Biochemist: The target is Sfp, a 4'-phosphopantetheinyl transferase from Solibacillus, and the binder is a 122-residue nanobody. Both are numbered sequentially, without an antibody scheme.

Target: MTTIAYCKINEMPTDWQRYLPFLENDVVERVGRMRKTEDQLRTVCAHLLTKMMLVTTYEKELSEVRFTKDSNGKYQLGQDLHFNLSHSGNYVACAISDFPVGIDVEQQVTRDFSLFQTLWSEEENHLYKLLEQEAFYALWTAKESYGKYKGFGLHDSLMEATIRQDGTIHHPASRVTARTIPFFLAPGYSAAVCLEDSLETVTHAQWAQIETFFTKKIATYAKK

Starting nanobody: QVQLQESGGGLVQPGGSLRLSCSASGSLLPLYNVGWYRQALGKQRELVANIDVFGDTDYIDSVKGRFTISRDNAKNMVYLQMNSLKPEDTAVYFCNAEESGALGGVDARTYWGQGTQVTVSS

Predicted structure:
Amino acid sequence: MTTIAYCKINEMPTDWQRYLPFLENDVVERVGRMRKTEDQLRTVCAHLLTKMMLVTTYEKELSEVRFTKDSNGKYQLGQDLHFNLSHSGNYVACAISDFPVGIDVEQQVTRDFSLFQTLWSEEENHLYKLLEQEAFYALWTAKESYGKYKGFGLHDSLMEATIRQDGTIHHPASRVTARTIPFFLAPGYSAAVCLEDSLETVTHAQWAQIETFFTKKIATYAKK
Amino acid sequence: QVQLQESGGGLVQPGGSLRLSCSASGSLLPLYNVGWYRQALGKQRELVANIDVFGDTDYIDSVKGRFTISRDNAKNMVYLQMNSLKPEDTAVYFCNAEESGALGGVDARTYWGQGTQVTVSS
């Protein structure tokens, strides 16, 4: 089963750095190199949300939620649990699954979408009204979620794939059994998940819940 | 994978102009956020300008109004138009591409070009 959670970041406190000890060293280093505070907030919140969801969903200790990377650099928890993160605008999201998973969220912005027509397959250009904002971002998030599911990032073969309106994926060179599922995040956003199984839940987590969870872990760790 | 190649550097007089180009192998550059960085002799590499996949731009203060970053997705190219050049702009300029839609916090791969020298003679 695949579970999704998302969170709005604009309630994060100014002392958010107090949560950095819960993150892996490479994540902390990346956050330190980011140019914009908003990018730092999105990254930290996304990782904290994911760790909280793994602990609560699978009844793990926080010390057991130490991410590793597969051969492509994608984060995972051992070989049996998969997750993926995304953030855009004021929101972060994570997907957790027993199978490979990709998630993408995007804040929609009005622009000249004709500049992107060469990115899509011939069939996709036929199937979708890609000059329209809603359709453009629906396909964009579906494609990004598929690329993140694959773990290779953006690749020429990804652009050869066709994502149909029912979420099925056709690639001329391979059989793809995963599918994409759009989900509601917030007005003005598009969001999609690429998964092999079924989508069980989509939950809006409040920053206060994340804060309470990690504050309790600080107190517990200090008493050890 | 993306391989990047810069061009357009050279020697120019103060007040002059140059246009740098960044081309990529394959057809996927439109799916990357692209930045121009510069590194003067003995200094750390610094961001100069950035353009995201959707065309939104950002600049450091010292180049605002003089430099313009743009992209041409049909040609798989990103440009940096540099006007009113000053001796302080002398540096090796690097194109950097970063995958959009960060993949799990560390999945956003980045790629660097070899650099092109810009020299503003004093």
């Amino acid at each position: 089963m695949t579970t999704i959670a998302y969170c709005k970041i604009n309630e994060m406190p100014t002392d958010w750095q107090r949560y950095l000890p819960f993150l892996e060293n490479d994540v902390v280093e990346r956050v330190g190199r980011m140019r914009k505070t908003e990018d730092q907030l999105r990254t930290v919140c996304a990782h904290l949300l994911t760790k909280m969801m793994l602990v609560t969903t699978y009844e793990k200790e926080l010390s057991e939620v130490r991410f590793t990377k597969d051969s492509n650099g994608k984060y995972q928890l051992g070989q049996d649990l998969h997750f993926n993160l995304s953030h855009s605008g004021n929101y972060v999201a994570c997907a957790i699954s027993d199978f490979p998973v990709g998630i993408d969220v995007e804040q929609q912005v009005t622009r000249d979408f004709s500049l992107f027509q060469t990115l899509w397959s011939e069939e996709e250009n036929h199937l979708y009204k890609l000059l329209e904002q809603e359709a453009f971002y629906a396909l964009w998030t579906a494609k990004e979620s598929y690329g993140k599911y694959k773990g290779f990032g953006l690749h020429d073969s990804l652009m050869e794939a066709t994502i149909r309106q029912d979420g099925t994926i056709h690639h001329p060179a391979s059989r793809v059994t995963a599918r994409t599922i759009p989900f509601f995040l917030a007005p003005g956003y598009s969001a999609a998940v690429c998964l092999e199984d079924s989508l069980e839940t989509v939950t809006h987590a409040q920053w206060a819940q994340i804060e309470t969870f990690f504050t309790k872990k600080i107190a517990t760790y200090a008493k050890k | 994978q993306v391989q990047l190649q810069e061009s357009g550097g050279g020697l120019v007089q103060p007040g002059g102009s140059l246009r740098l180009s960044c081309s990529a192998s394959g057809s996927l550059l439109p799916l990357y956020n692209v930045g121009w960085y510069r590194q003067a002799l003995g200094k750390q590499r610094e961001l100069v300008a950035n353009i995201d996949v959707f065309g939104d731009t950002d600049y450091i203060d010292s180049v605002k109004g003089r430099f313009t970053i743009s992209r041409d997705n049909a040609k798989n190219m990103v440009y940096l138009q540099m006007n009113s050049l000053k001796p302080e702009d002398t540096a090796v300029y690097f194109c950097n591409a970063e995958e959009s839609g960060a993949l799990g916090g560390v999945d956003a791969r980045t790629y660097w070009g070899q650099g092109t020298q810009v020299t503003v003679s004093s």

Where is the site?

Structural biologist: It spans target helices bearing L119, W140, E144 and K148, strands around Y75 and S86, and loops including R111 and F152. The structures and binding effects we discuss are all computed, not measured.

Biochemist: The first step makes G105->Q and V106->L in the binder's CDR3. The G105 backbone hydrogen-bonds to target R30, and V106 rests against target Y75. What happens?

Structural biologist: Predicted binding is essentially unchanged, so neither is kept. Q105 meets target L85 instead of R30, while L106 reaches target V27, H47, F67, Y75 and F83. The wider hydrophobic contact may just offset the lost bond.

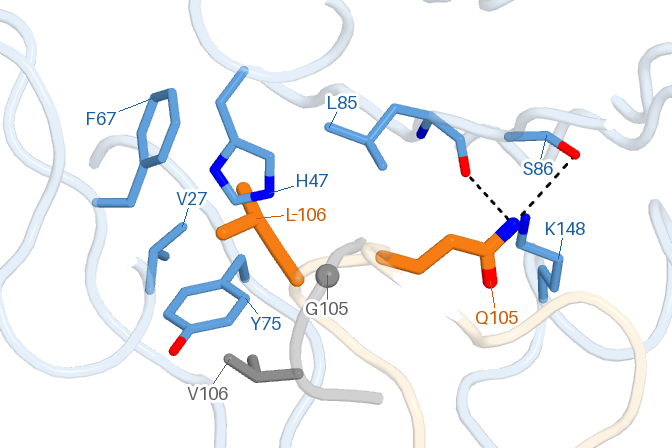
G105->Q and V106->L near target H47, Y75 and L85, with old side chains gray, new ones orange and target residues blue. The close-ups each come from a single predicted structure, whose polar contacts are dashed; the text counts only contacts that most of the models share.

Biochemist: Next come G26->N and L31->V in CDR1, with G105->D. G26 grazes target D156, L31 contacts target L119, L154 and M159, and G105 has its R30 bond.

Structural biologist: The modelled interaction is about as strong, and the starting sequence remains our working design. N26 finds no lasting partner, the shorter V31 loses M159, and D105 keeps the backbone bond, which needs no particular side chain.

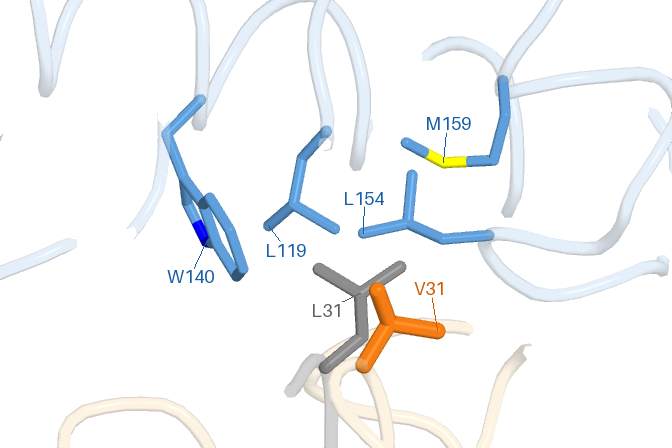
L31->V beside target L119, L154 and M159.

Biochemist: What about D107->E in CDR3, where the aspartate lies against target K74?

Structural biologist: It comes out level in the prediction and is set aside. The longer E107 touches target R30 and forms a salt bridge with target R33, while binder V106 picks up K74. Exchanging basic neighbours seems an even trade.

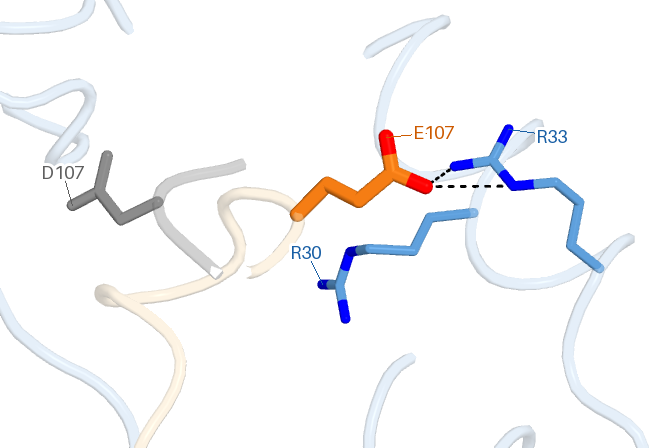
D107->E near target R30 and R33, with the old binder laid onto the new pose.

Biochemist: Now F54->L in CDR2 and G101->Q in CDR3. F54 nestles among target R111, F116, F136, Y137 and W140, its backbone bonded to R111. G101 only brushes target E144.

Structural biologist: Predicted affinity is lower, so both are dropped. The binder cannot be placed reliably, leaving no contacts to interpret. Leucine may fill that aromatic pocket poorly, or glutamine may crowd CDR3.

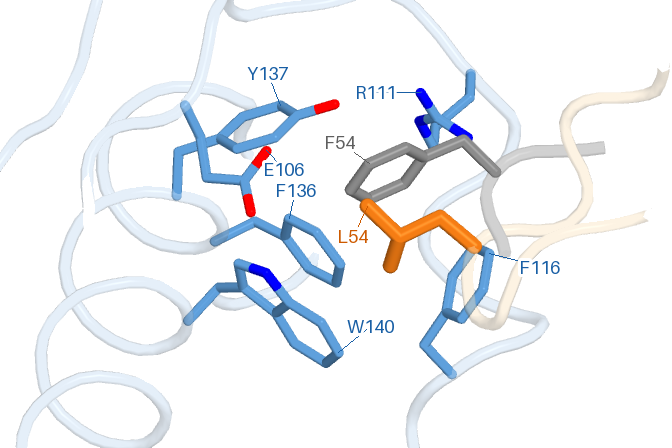
F54->L among target R111, F116, F136, Y137 and W140.

Biochemist: And F54->Y at that pocket, with D107->P and R109->Y in CDR3? D107 touches target K74; R109 contacts target F152 and bonds to the backbones of target N72 and G151.

Structural biologist: This scores below the working design and is discarded. Again the pose is uncertain. An added hydroxyl, a constrained backbone or the loss of arginine's hydrogen-bond donors could each be responsible.

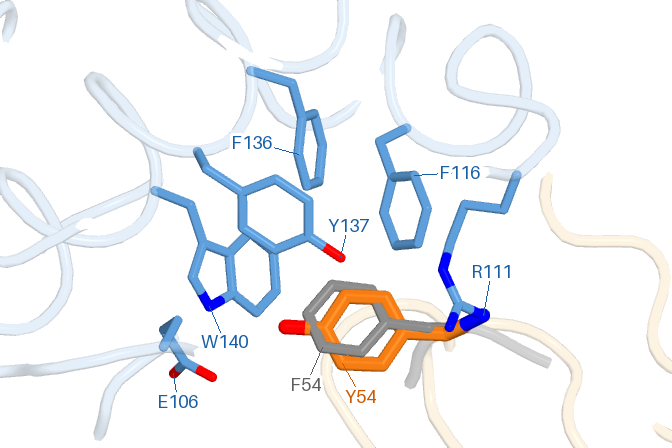
F54->Y with target E106, R111, F136 and W140.

Biochemist: L103 in CDR3 leans on target K148. How does L103->W fare?

Structural biologist: There is no real difference in predicted binding, so leucine stays. The indole covers target G147, K148 and G153. Binder D58 gains a salt bridge to target K36, and binder D107 gains one to target R30 but nears the like-charged target D26. The extra bulk brings no evident benefit.

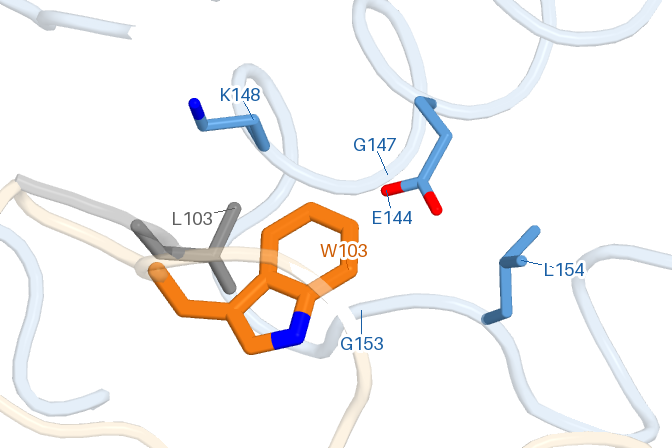
L103->W beside target G147, K148 and G153.

Biochemist: This step makes S100->N, G104->Q and D107->Y, all in CDR3. S100 hydrogen-bonds to target E144, G104 skims target L85 and K148, and D107 touches target K74.

Structural biologist: Predicted binding is improved, and this becomes the working design. N100 keeps the E144 bond, while Y107 just grazes target G73. Q104 lies along target L85, S86 and H87, hydrogen-bonding to S86 and K148. An amide reaching polar partners that glycine cannot is a plausible reason, though the three changes share the credit.

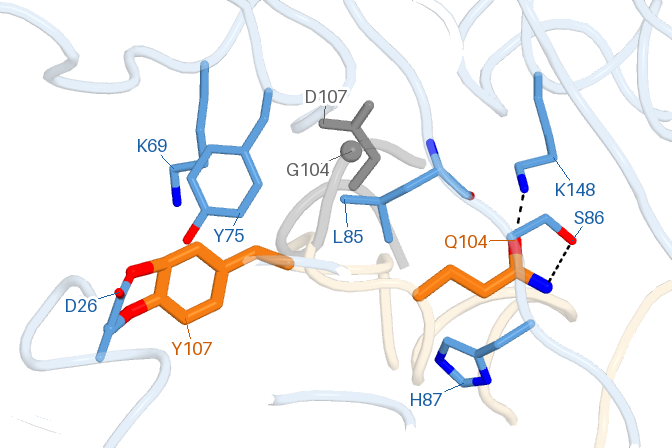
G104->Q and D107->Y near target Y75, S86, H87 and K148, with the old binder laid onto the new pose.

Biochemist: From there, take L28->Q in CDR1 and E98->D in CDR3. L28 contacts target H155, and E98 has no consistent partner.

Structural biologist: The pair comes out behind in the prediction and is not adopted. Q28 only brushes target D156, while D98 forms a salt bridge with target R30. Losing the leucine contact might cost something, or the shorter acid might pull the loop out of place.

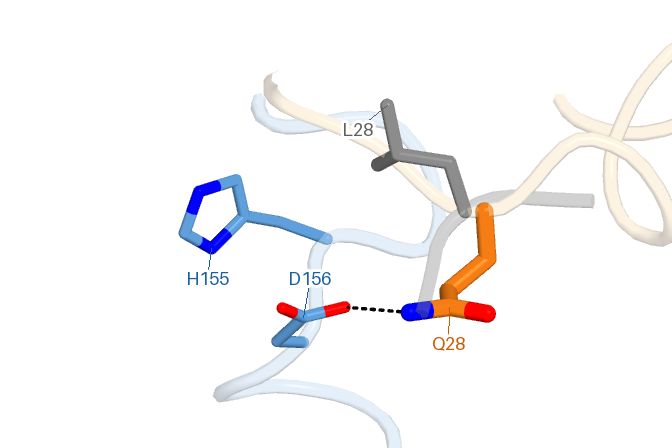
L28->Q near target H155 and D156.

Biochemist: What of G105->D alone? The glycine now lightly touches target Y75 and L85.

Structural biologist: Predicted affinity hardly moves, so glycine remains. The D105 backbone bonds to target R30, but binder Q104 loses its bond to target K148. One hydrogen bond apparently pays for the other.

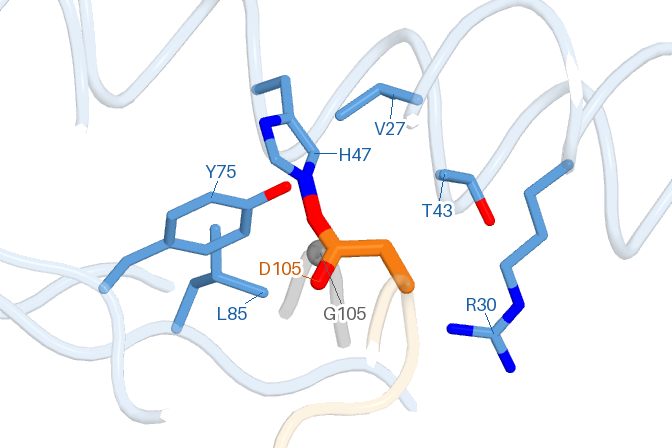
G105->D near target R30, Y75 and L85.

Biochemist: Then E99->D, Q104->G and Y107->E in CDR3. E99 and Y107 skim target F152 and G73 respectively, and Q104 bonds to target S86 and K148.

Structural biologist: The modelled interaction gets weaker, and none is retained. G104 holds nothing steadily, D99 and E107 make only glancing contacts, and binder N100 loses target E144. Binder V106 gains target H47 and binder R109 a bond to target G151, but these probably cannot replace the lost polar network.

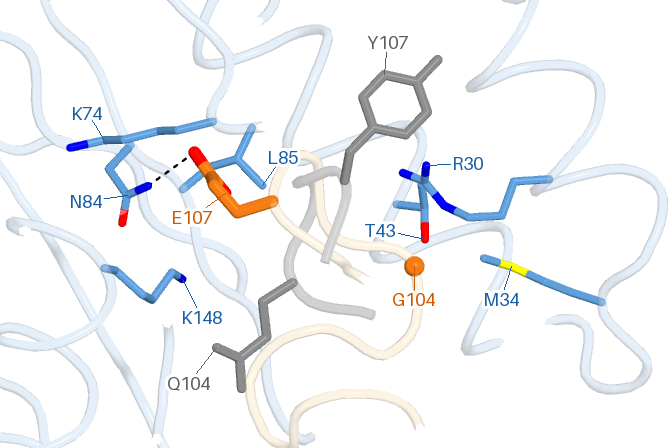
Q104->G and Y107->E near target K74, L85 and K148, with the old binder laid onto the new pose.

Biochemist: Consider F54->Y and D58->E in CDR2, with R109->K. F54 fills its aromatic pocket and touches target E106. D58 forms salt bridges with target R35 and K36, and R109 lies against target F152, bonding to its backbone.

Structural biologist: Predicted binding is reduced, so the working design stands. Y54 hydrogen-bonds to E106 but loses target F116, F136 and W140. E58 keeps only R35, and K109 bonds to the target N72 backbone instead. Binder N100 and Q104 also lose their bonds to target E144 and S86. The hydroxyl may draw the ring from its pocket, though no change is isolated.

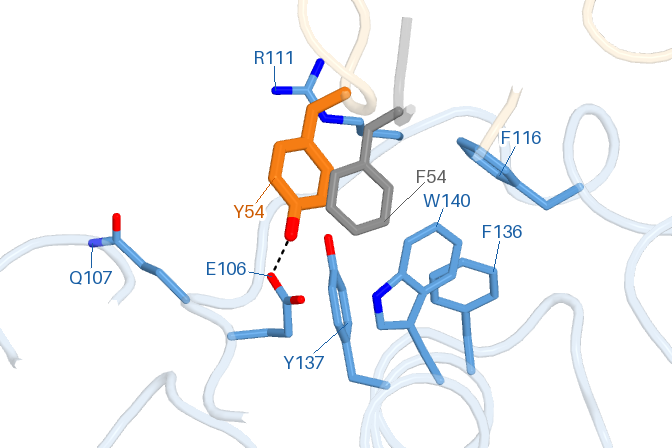
F54->Y among target E106, R111, Y137 and W140.

Biochemist: How about V53->I in CDR2 and Q104->I? V53 sits against target W140, and Q104 runs along target L85, S86 and H87, bonding to S86 and K148.

Structural biologist: Predicted affinity is far lower, and both are rejected. No dependable pose emerges. Isoleucine cannot make glutamine's side-chain hydrogen bonds, and an extra carbon at 53 might crowd W140.

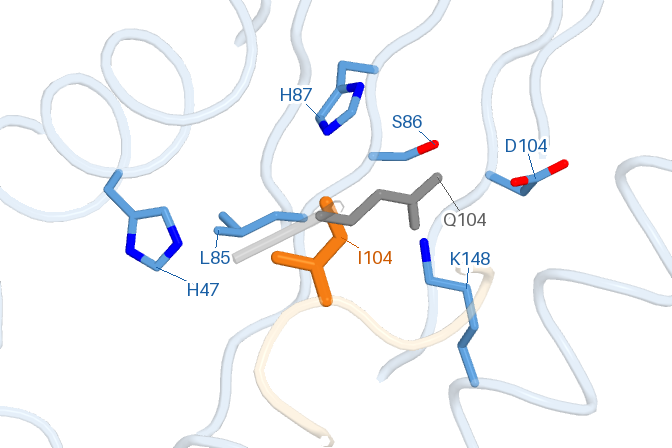
Q104->I near target S86, H87 and K148.

Biochemist: And L28->Q by itself, replacing the leucine that touches target H155?

Structural biologist: It scores above the working design and is carried forward. Q28 merely grazes target L119, which explains little. However, binder L103 gains target T43 and the Q104 backbone bonds to target N84, so the binder may settle differently. This also points to E98->D as the liability in the earlier pair, despite its salt bridge.

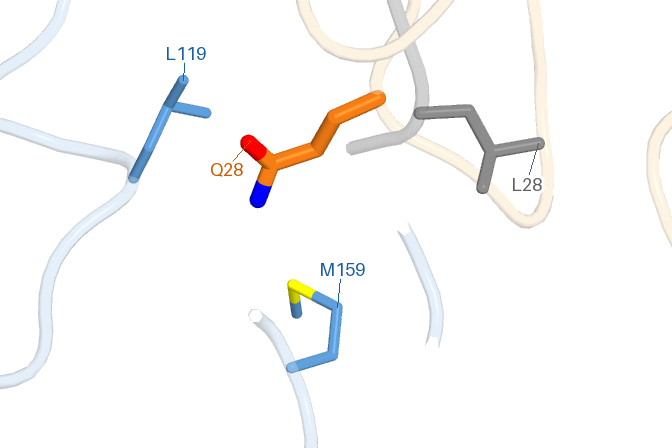
L28->Q near target L119 and M159, with the old binder laid onto the new pose.

Biochemist: Next are V106->F and Y107->D. V106 now contacts target K148 and G151, while Y107 rests on target G73, bonded backbone to backbone.

Structural biologist: The modelled interaction gets stronger, and both are kept. F106 lies against target K74, K148 and G153, where a flat ring may suit the lysines' aliphatic stems. D107, the original residue, keeps the G73 bond and adds a salt bridge to target K69, although target D26 is close. Either change could drive the gain.

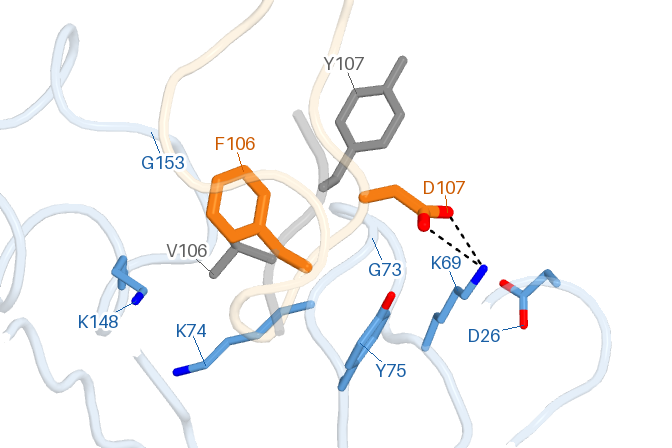
V106->F and Y107->D among target D26, K69, K74 and K148.

Biochemist: Now P30->I in CDR1, with L103->G. P30 touches target L119. L103 contacts target V27, R30 and T43, and its backbone bonds to target H47.

Structural biologist: This comes out ahead in the prediction and becomes the working design. I30 reaches target F116 as well as L119, and G103 keeps the H47 bond. Binder E99 gains a bond to the target G153 backbone. Better hydrophobic coverage, a freer CDR3 or both could explain it.

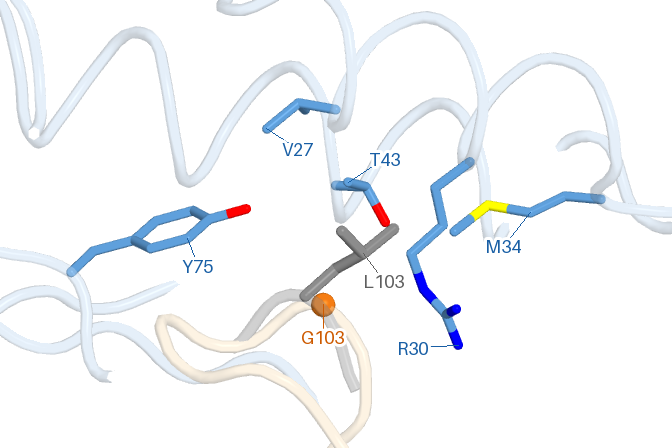
L103->G near target V27, R30 and T43.

Biochemist: Which design is best overall?

Structural biologist: That last one, carrying L28->Q, P30->I, S100->N, L103->G, G104->Q and V106->F. Its predicted binding is greatly improved over the start, and its interface is modelled with confidence.

Final nanobody: QVQLQESGGGLVQPGGSLRLSCSASGSQLILYNVGWYRQALGKQRELVANIDVFGDTDYIDSVKGRFTISRDNAKNMVYLQMNSLKPEDTAVYFCNAEENGAGQGFDARTYWGQGTQVTVSS

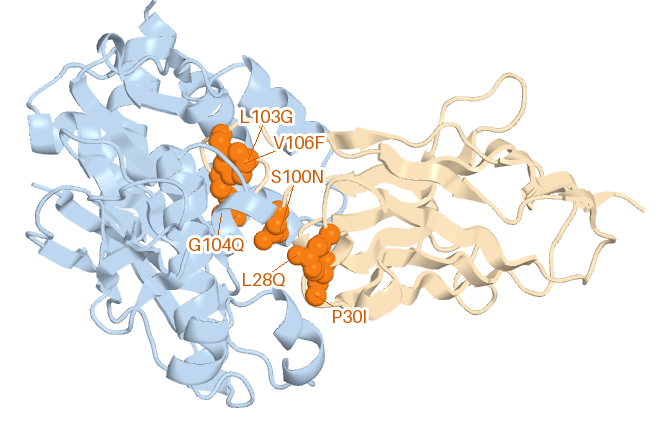
The final complex, with the target pale blue, the binder pale orange and side chains that differ from the start as orange spheres.

Biochemist: So what does this target want from a binder?

Structural biologist: The predictions favor hydrophobic side chains at binder positions 30 and 31 around target L119, valine at 53 against target W140, and phenylalanine at 54 in the aromatic pocket. Acids at 56, 58, 98 and 107 pair with target R111, R35, R30 and K69. In CDR3, they favor amides at 100 and 104, bonding to target E144, S86 and K148, a ring at 106 between the target's lysines, and arginine at 109 beside target N72 and F152. Glycine suffices at 103 and 105, which bond through their backbones, and glutamine is preferred over leucine at 28.

They argue against shortening E98 or replacing F54, Q104 or R109, although those changes always came with others. Extra bulk at 103, or a new salt bridge alone, is no assurance of higher predicted affinity.